# Substitutions in a minibinder against a bacterial HIT domain protein

The starting design is a 78-residue minibinder that lays its strand alongside a strand of the target, a bacterial HIT domain-containing protein. The binder's opening loop rests on a target helix, while its second helix covers the target strand and nearby loops. All structures and binding effects here are computed, not measured, and may be mistaken.

Target sequence: MKSVCSFKFHDVLIGSGLIVPISHRENVFDLTEDEWNTTFSLLKEVKALLDENLSPDGYNIGWNSSSYAGQHIMHAHLHVIPSFKDEPYAGKGIRYWIKNPKNKRGNIK

Starting binder: HDLANQLSSAKGGVQVINLENVREMMREFKRYMREKRRDFRRKMRDDDDEDEERRFKREMRRDEKSMMELLRELMKQQ

Predicted starting complex, target first:
């Protein structure tokens, strides 16, 4: 049932993308002020285009900084993820996993 | 596809990457790097500054390596 698995992967995170500095910056805190301001300008352009083409119900927007926060490629990248109200996890937010009480420090000992 | 074309401009040293077409983003990035090299050569045509040229080449190599690593990793997730 390879086609069924492909549809699930293709149906998740539709319209998602990244906004990245072209110069090597390891994380968001290494951006220059110009790169930061340009990133904001591009985010607005991305939103306008996604609104026009996909009409999402919302957006999850964020950076992960360092491996322990989920950054696995050491080139700064801003996630832009359109969200839709018919998604099973609609309304949960980007903190859904990390606010679980099981994520209390010291529980992994 | 049309989203990638409309968002593909590298602007002010920042690029938008559409995860639905990472191969297109690789081509856009390489095009940008070629144009940046061309613009630098034009700038330096009347100004022979060896230290600035050496610095530029070093930075271009670093930035190209890092961006290509990001794009290749995104391709693996596809």
């Amino acid at each position: 049932m390879k086609s069924v698995c492909s549809f699930k992967f293709h149906d998740v995170l539709i319209g998602s993308g990244l906004i990245v500095p072209i110069s090597h910056r390891e994380n968001v805190f290494d951006l220059t002020e110009d790169e930061w301001n340009t990133t904001f300008s591009l985010l607005k352009e991305v939103k306008a285009l996604l609104d026009e083409n996909l009409s999402p119900d919302g957006y999850n927007i964020g950076w992960n900084s360092s491996s322990y926060a989920g950054q696995h490629i050491m080139h700064a990248h801003l996630h832009v993820i359109p969200s839709f109200k018919d998604e099973p996890y609609a309304g949960k937010g980007i903190r859904y996993w990390i606010k679980n009480p099981k994520n209390k420090r010291g529980n992994i000992k | 596809h049309d989203l990638a074309n409309q968002l593909s401009s590298a602007k002010g040293g920042v690029q938008v990457i559409n995860l639905e077409n990472v191969r297109e983003m690789m081509r856009e990035f390489k095009r940008y790097m070629r144009e940046k090299r061309r613009d630098f050569r034009r700038k330096m045509r009347d100004d022979d500054d060896e230290d600035e040229e050496r610095r530029f080449k070093r930075e271009m190599r670093r930035d190209e390596k890092s961006m290509m690593e990001l794009l290749r990793e995104l391709m693996k997730q596809q």

Backbone hydrogen bonds join binder G13, Q15, I17 and L19 to target I22, V20, L18 and S16, respectively. Below, residues belong to the binder unless labelled as the target's. Each mutant is made from and compared with the current lead, initially the starting design.

1. Y32F removes the hydroxyl from a first-helix tyrosine that rests on target I22. It probably makes no difference to binding. Phenylalanine keeps the contact, suggesting that the ring is sufficient.

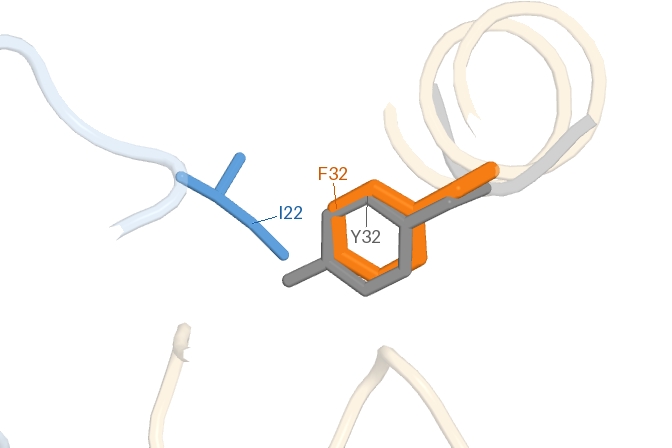
Y32F beside target I22, with the old side chain gray, the new one orange and target residues blue. The close-ups each come from a single predicted structure, whose polar contacts are dashed; only those that persist from model to model count as bonds in the text.

2. Q6K+K11R alters the opening loop, where Q6 touches target L49, and K11 touches target L42 and forms a salt bridge with target E45. This mutant should bind much as the current lead does. Both replacements keep those contacts, with arginine supplying the same positive charge.

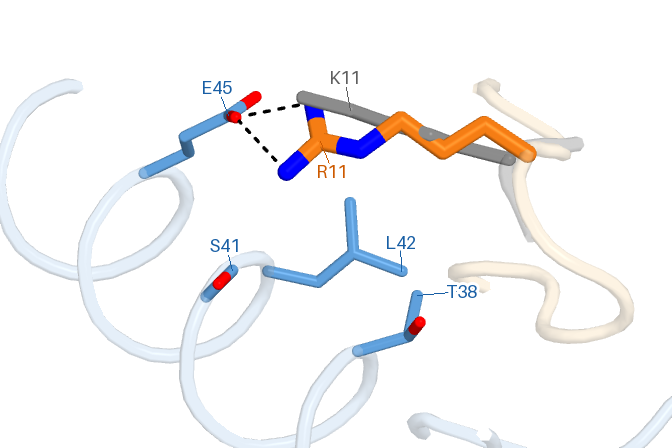
K11R with target T38, S41, L42 and E45.

3. N18F replaces a strand residue that only grazes target S16 and G17. It is a large predicted gain for binding and becomes the current lead. F18 reaches V46 and L49 on the target helix. Covering this hydrophobic patch apparently outweighs the loss of packing between L19 and target L18, and between M67 and target I22.

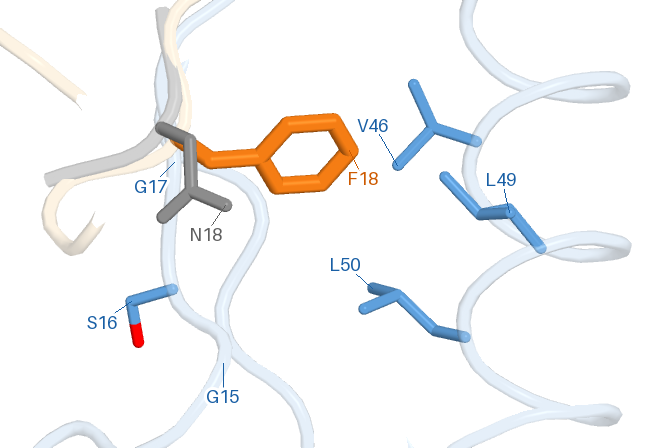
N18F with target S16, G17, V46 and L49.

4. D39E+Q77L changes D39, which has no lasting target contact, and Q77, which meets target F9 from the end of the second helix. In this binder, the pair is not expected to alter binding. E39 stays uninvolved, and L77 touches the same ring with no evident advantage.

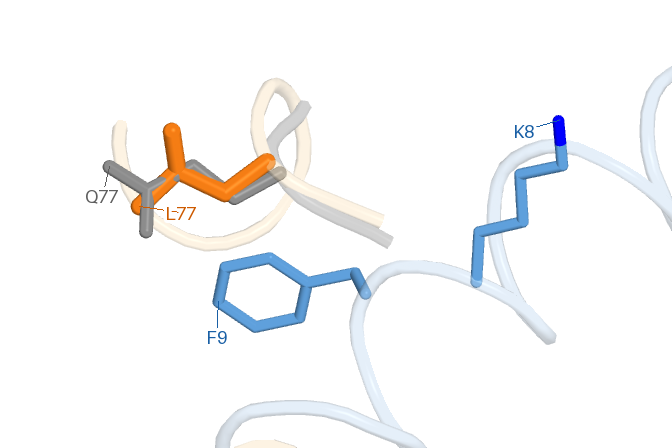
Q77L near target K8 and F9.

5. Consider D63L+S66H in the second helix. D63 touches target S23 and hydrogen-bonds to the backbone of target H24, while S66 touches that histidine and hydrogen-bonds to target H75. The pair worsens predicted binding sharply. L63 lies against target I22, S23 and H24, and H66 against target H24 and H75, but the hydrogen bonds vanish and L70 leaves target V20. Bulk may suit these polar loops poorly, though neither substitution can be blamed alone.

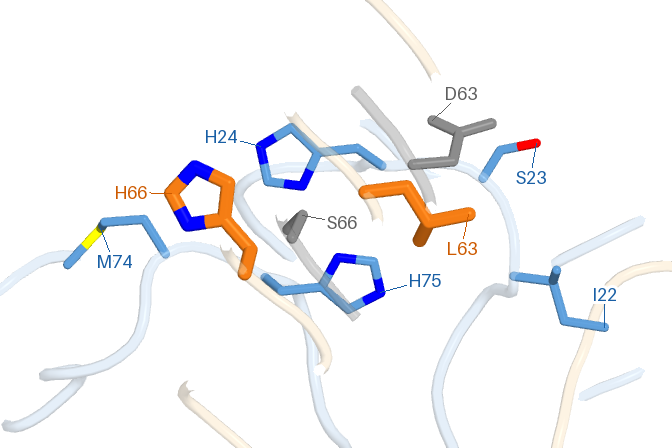
D63L+S66H with target I22, S23, H24 and H75.

6. Q15P changes a strand residue that pairs with the backbone of target V20 and touches target I22. It probably impairs binding severely. The binder shifts, so that P15 bonds to target I22 and I17 to target V20, while V14 and V16 lose target L42 and V46, respectively. Proline has no backbone NH, which likely makes the original pairing untenable.

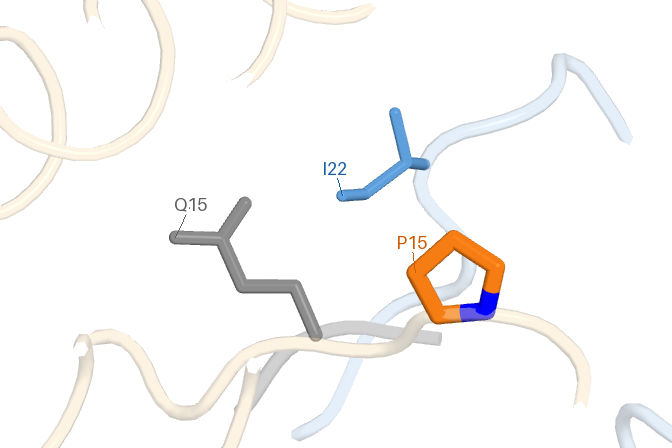
Q15P beside target I22, with the old binder superimposed on the new pose.

7. E35Q removes a charge from a first-helix position with no persistent target contact. The mutant should bind about as well as the current lead. Glutamine does not engage the target either.

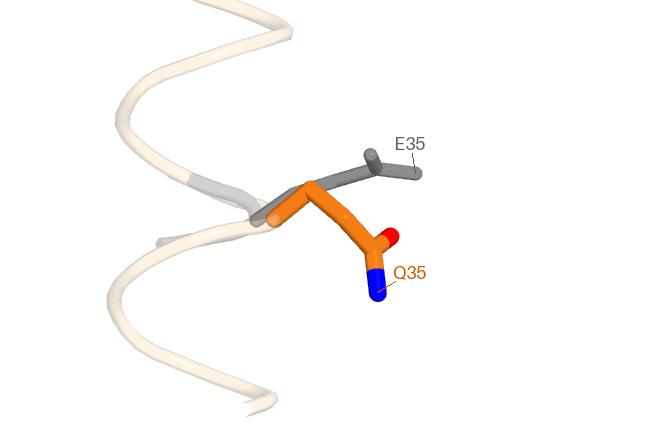
E35Q, with no target residue near enough to show.

8. D63E+L74V lengthens the acid beside target S23 and H24 and shortens a second-helix residue resting on target L18. It is a large loss for modelled binding. E63 hydrogen-bonds to target S23 but loses the bond to the target H24 backbone, and V74 scarcely reaches target L18. Either change could be responsible.

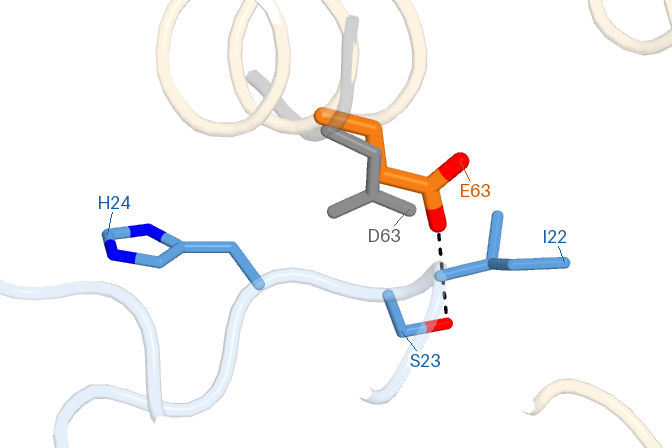
D63E with target I22, S23 and H24.

9. Q15L returns to the strand position that pairs with target V20 and touches target I22. Here the substitution leaves computed binding essentially unaltered. Leucine keeps those contacts and adds packing against target V20, which I17 gives up. Backbone pairing seems to matter more at this position than side-chain polarity.

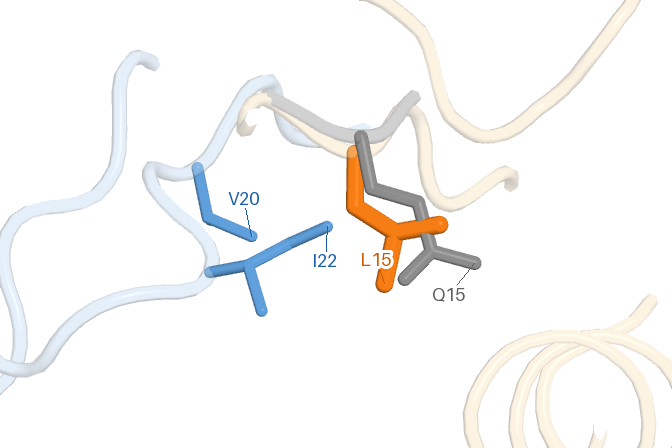
Q15L beside target V20 and I22.

10. Consider I17R+L70R. I17 pairs with the target L18 backbone and touches target V20, while L70 covers target V20 and I73. The pair is predicted to worsen binding greatly. The binder cannot be placed reliably, so its new contacts are unknown. Plausibly, long charged side chains are too costly to bury on this hydrophobic surface.

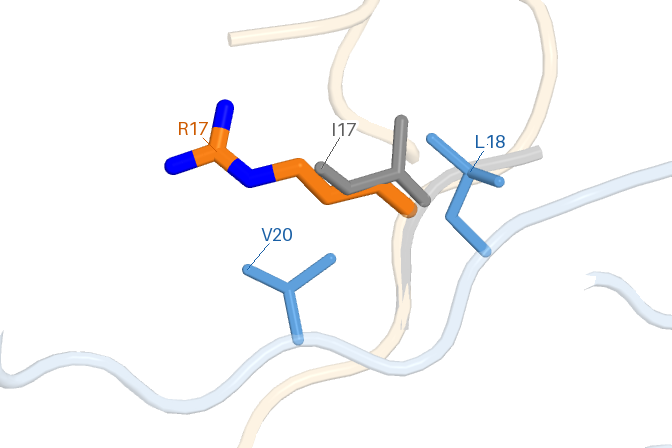
I17R with target L18 and V20.

11. L19P alters the residue just past the strand, which lies against target S16 and bonds to its backbone. It probably impairs binding in the modelled complex. P19 touches target H10 instead, and the backbone bond disappears, as expected for a residue with no NH to donate.

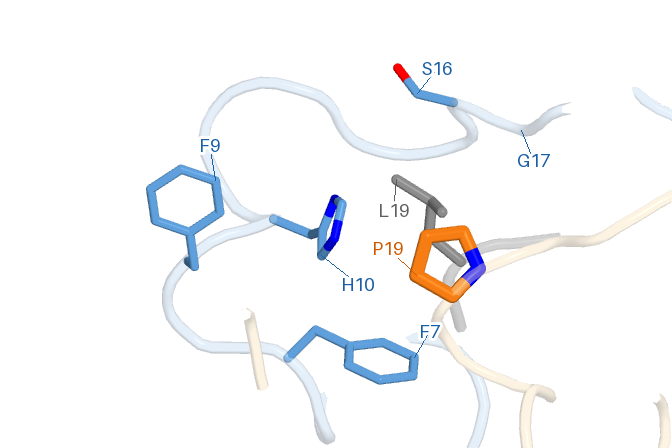
L19P with target F9, H10, S16 and G17.

12. D63S+L71F replaces the aspartate beside target S23 and H24, along with a second-helix leucine that makes no regular target contact. The mutant is expected to bind more avidly than the current lead and takes its place. S63 hydrogen-bonds to the target I22 backbone, M67 regains target I22, and Q78 bonds to target H10, although I17 loses target V20. A small polar residue may fit this loop better, but F71, while still off the target, could contribute indirectly.

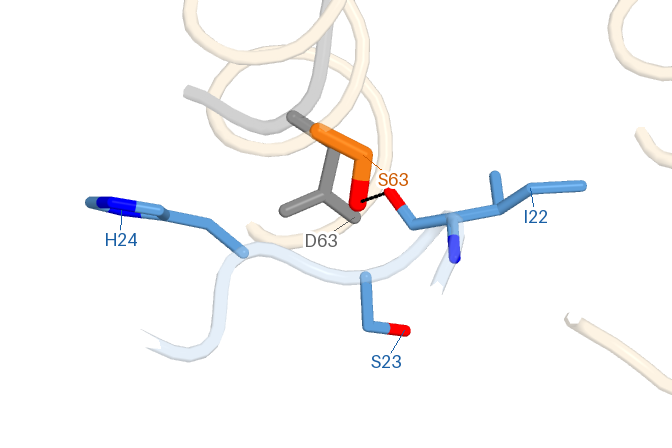
D63S with target I22, S23 and H24.

13. F18Q+Q78N replaces the ring on target V46 and L49 and the terminal glutamine bonded to target H10. It is a predicted loss for binding. Q18 merely brushes target S16 and G17, and N78 hardly reaches target F7 and F9. Mutant 3 suggests that uncovering the hydrophobic patch matters, though the lost terminal bond may also count.

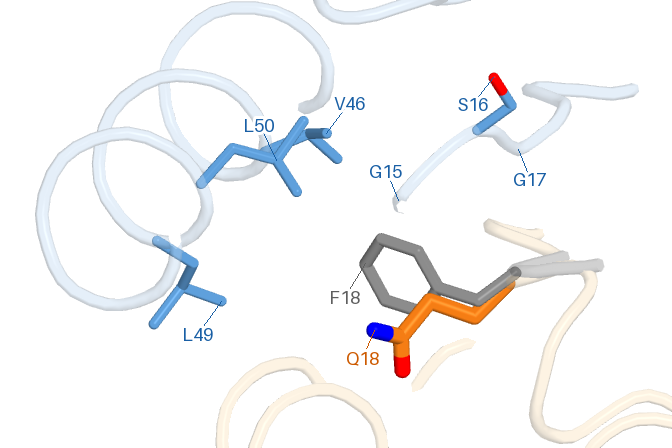
F18Q with target S16, G17, V46 and L49.

14. A10I+E35Q enlarges a loop alanine that just reaches target I22 and again neutralizes the noncontacting E35. In this binder, the pair boosts predicted binding, and both substitutions enter the current lead. I10 settles against target I22, L3 gains target L50, and Q35 remains uninvolved. Since E35Q alone is neutral in mutant 7, the added hydrophobic packing from isoleucine is the likelier cause.

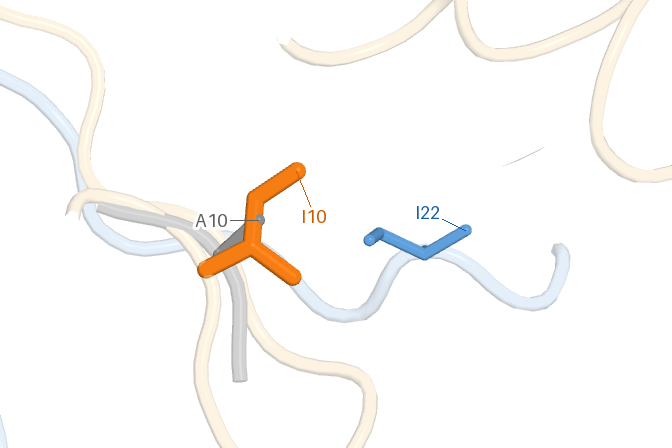
A10I beside target I22.

15. Consider H1R, at a terminal residue hydrogen-bonded to target N53. It tends to leave modelled binding alone. Arginine finds no stable partner, so the original bond seems to contribute little.

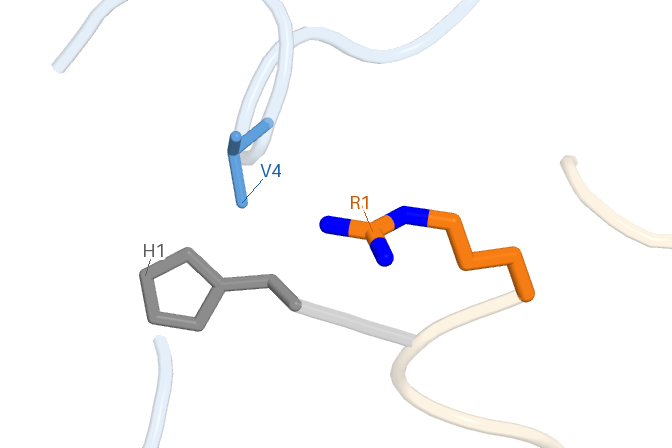
H1R with target V4, the old binder superimposed on the new pose.

16. Q15I+Q77D changes the glutamine beside target V20 and I22 and the one on target F9. It probably makes no difference to computed binding. I15 preserves the backbone pairing and touches target V20 and I22, while D77 still meets target F9. Elsewhere, the second helix gains contacts and L7 loses target L49. Both substituted positions appear tolerant of these changes.

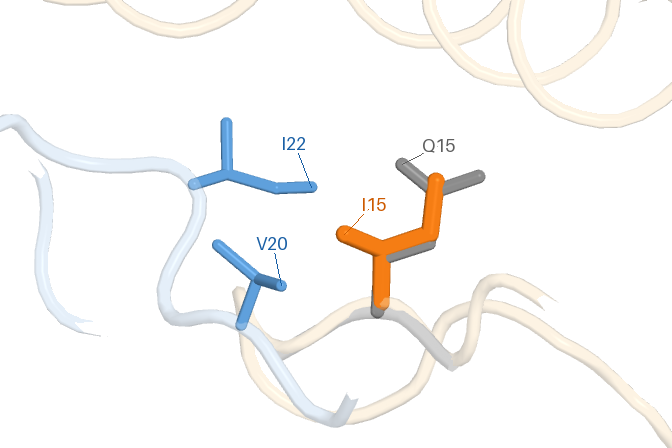
Q15I beside target V20 and I22.

17. Q6K replaces a glutamine that now both touches target L49 and hydrogen-bonds to target N53. The mutant should match the current lead in predicted binding. Lysine, also long and polar at its tip, fills both roles.

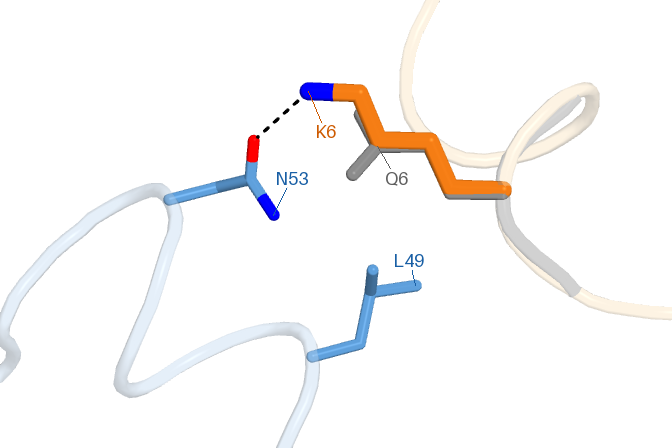
Q6K with target L49 and N53.

18. R72K+Q77L changes R72, which has no consistent target partner, and the glutamine on target F9. The pair is computed to be binding-neutral. K72 stays off the interface and L77 keeps target F9, while L3 loses target L50 without apparent cost.

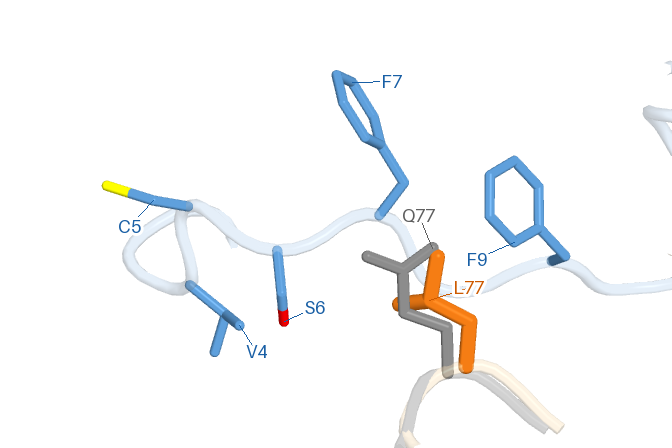
Q77L with target V4, C5, S6, F7 and F9.

19. L19S replaces a leucine that now lies against target F9 and S16 and bonds to the latter's backbone. In this binder, it reduces predicted binding. Serine keeps the backbone bond and adds hydrogen bonds to target S16, but loses the packing, and L3 leaves target L50. The new bonds, which must compete with water, apparently cannot replace leucine's hydrophobic contact.

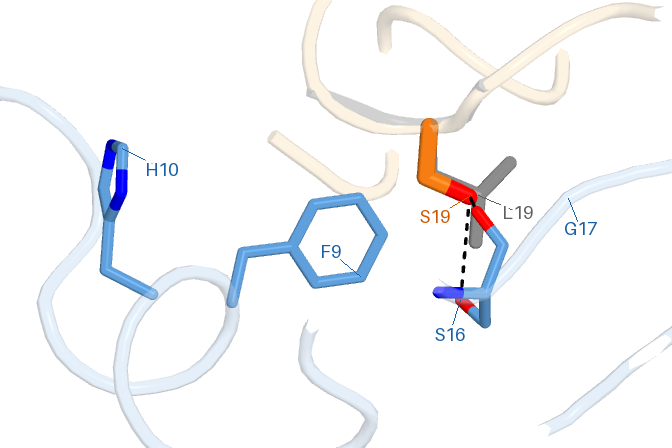
L19S with target F9, H10, S16 and G17.

The best design overall is mutant 14, which carries A10I+N18F+E35Q+D63S+L71F. Its interface is modelled with confidence, and it is predicted to bind far better than the starting design.

Final binder: HDLANQLSSIKGGVQVIFLENVREMMREFKRYMRQKRRDFRRKMRDDDDEDEERRFKREMRRSEKSMMELFRELMKQQ

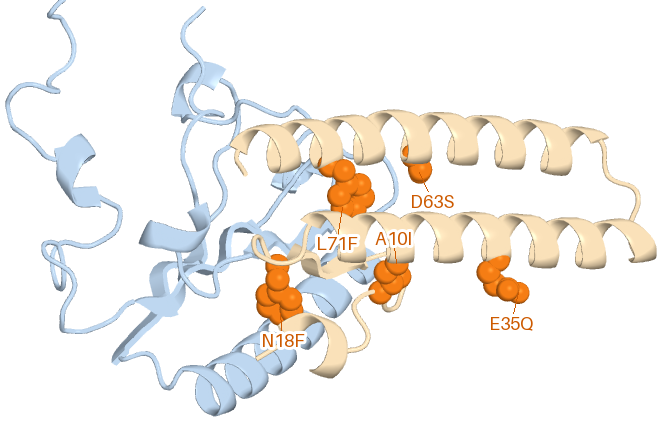
The final complex, with the target pale blue, the binder pale orange and side chains that differ from the start as orange spheres.

Against this target, the predictions favor an intact run of backbone bonds through binder G13, Q15, I17 and L19, flanked by hydrophobic packing. The clearest preference is for phenylalanine at position 18, covering target V46 and L49. Leucine suits position 19, and isoleucine at 10 appears useful against target I22. Paired substitutions suggest, less firmly, keeping I17, L70 and L74 on the target's hydrophobic strand, and small polar residues at 63 and 66 beside its histidine-bearing loops.

The predictions disfavor proline at 15 or 19, polar replacements at 18 or 19, and arginines at 17 and 70 together. Positions 1, 6, 11, 32 and 77 tolerate the replacements tried, as does position 15 provided its backbone pairing survives.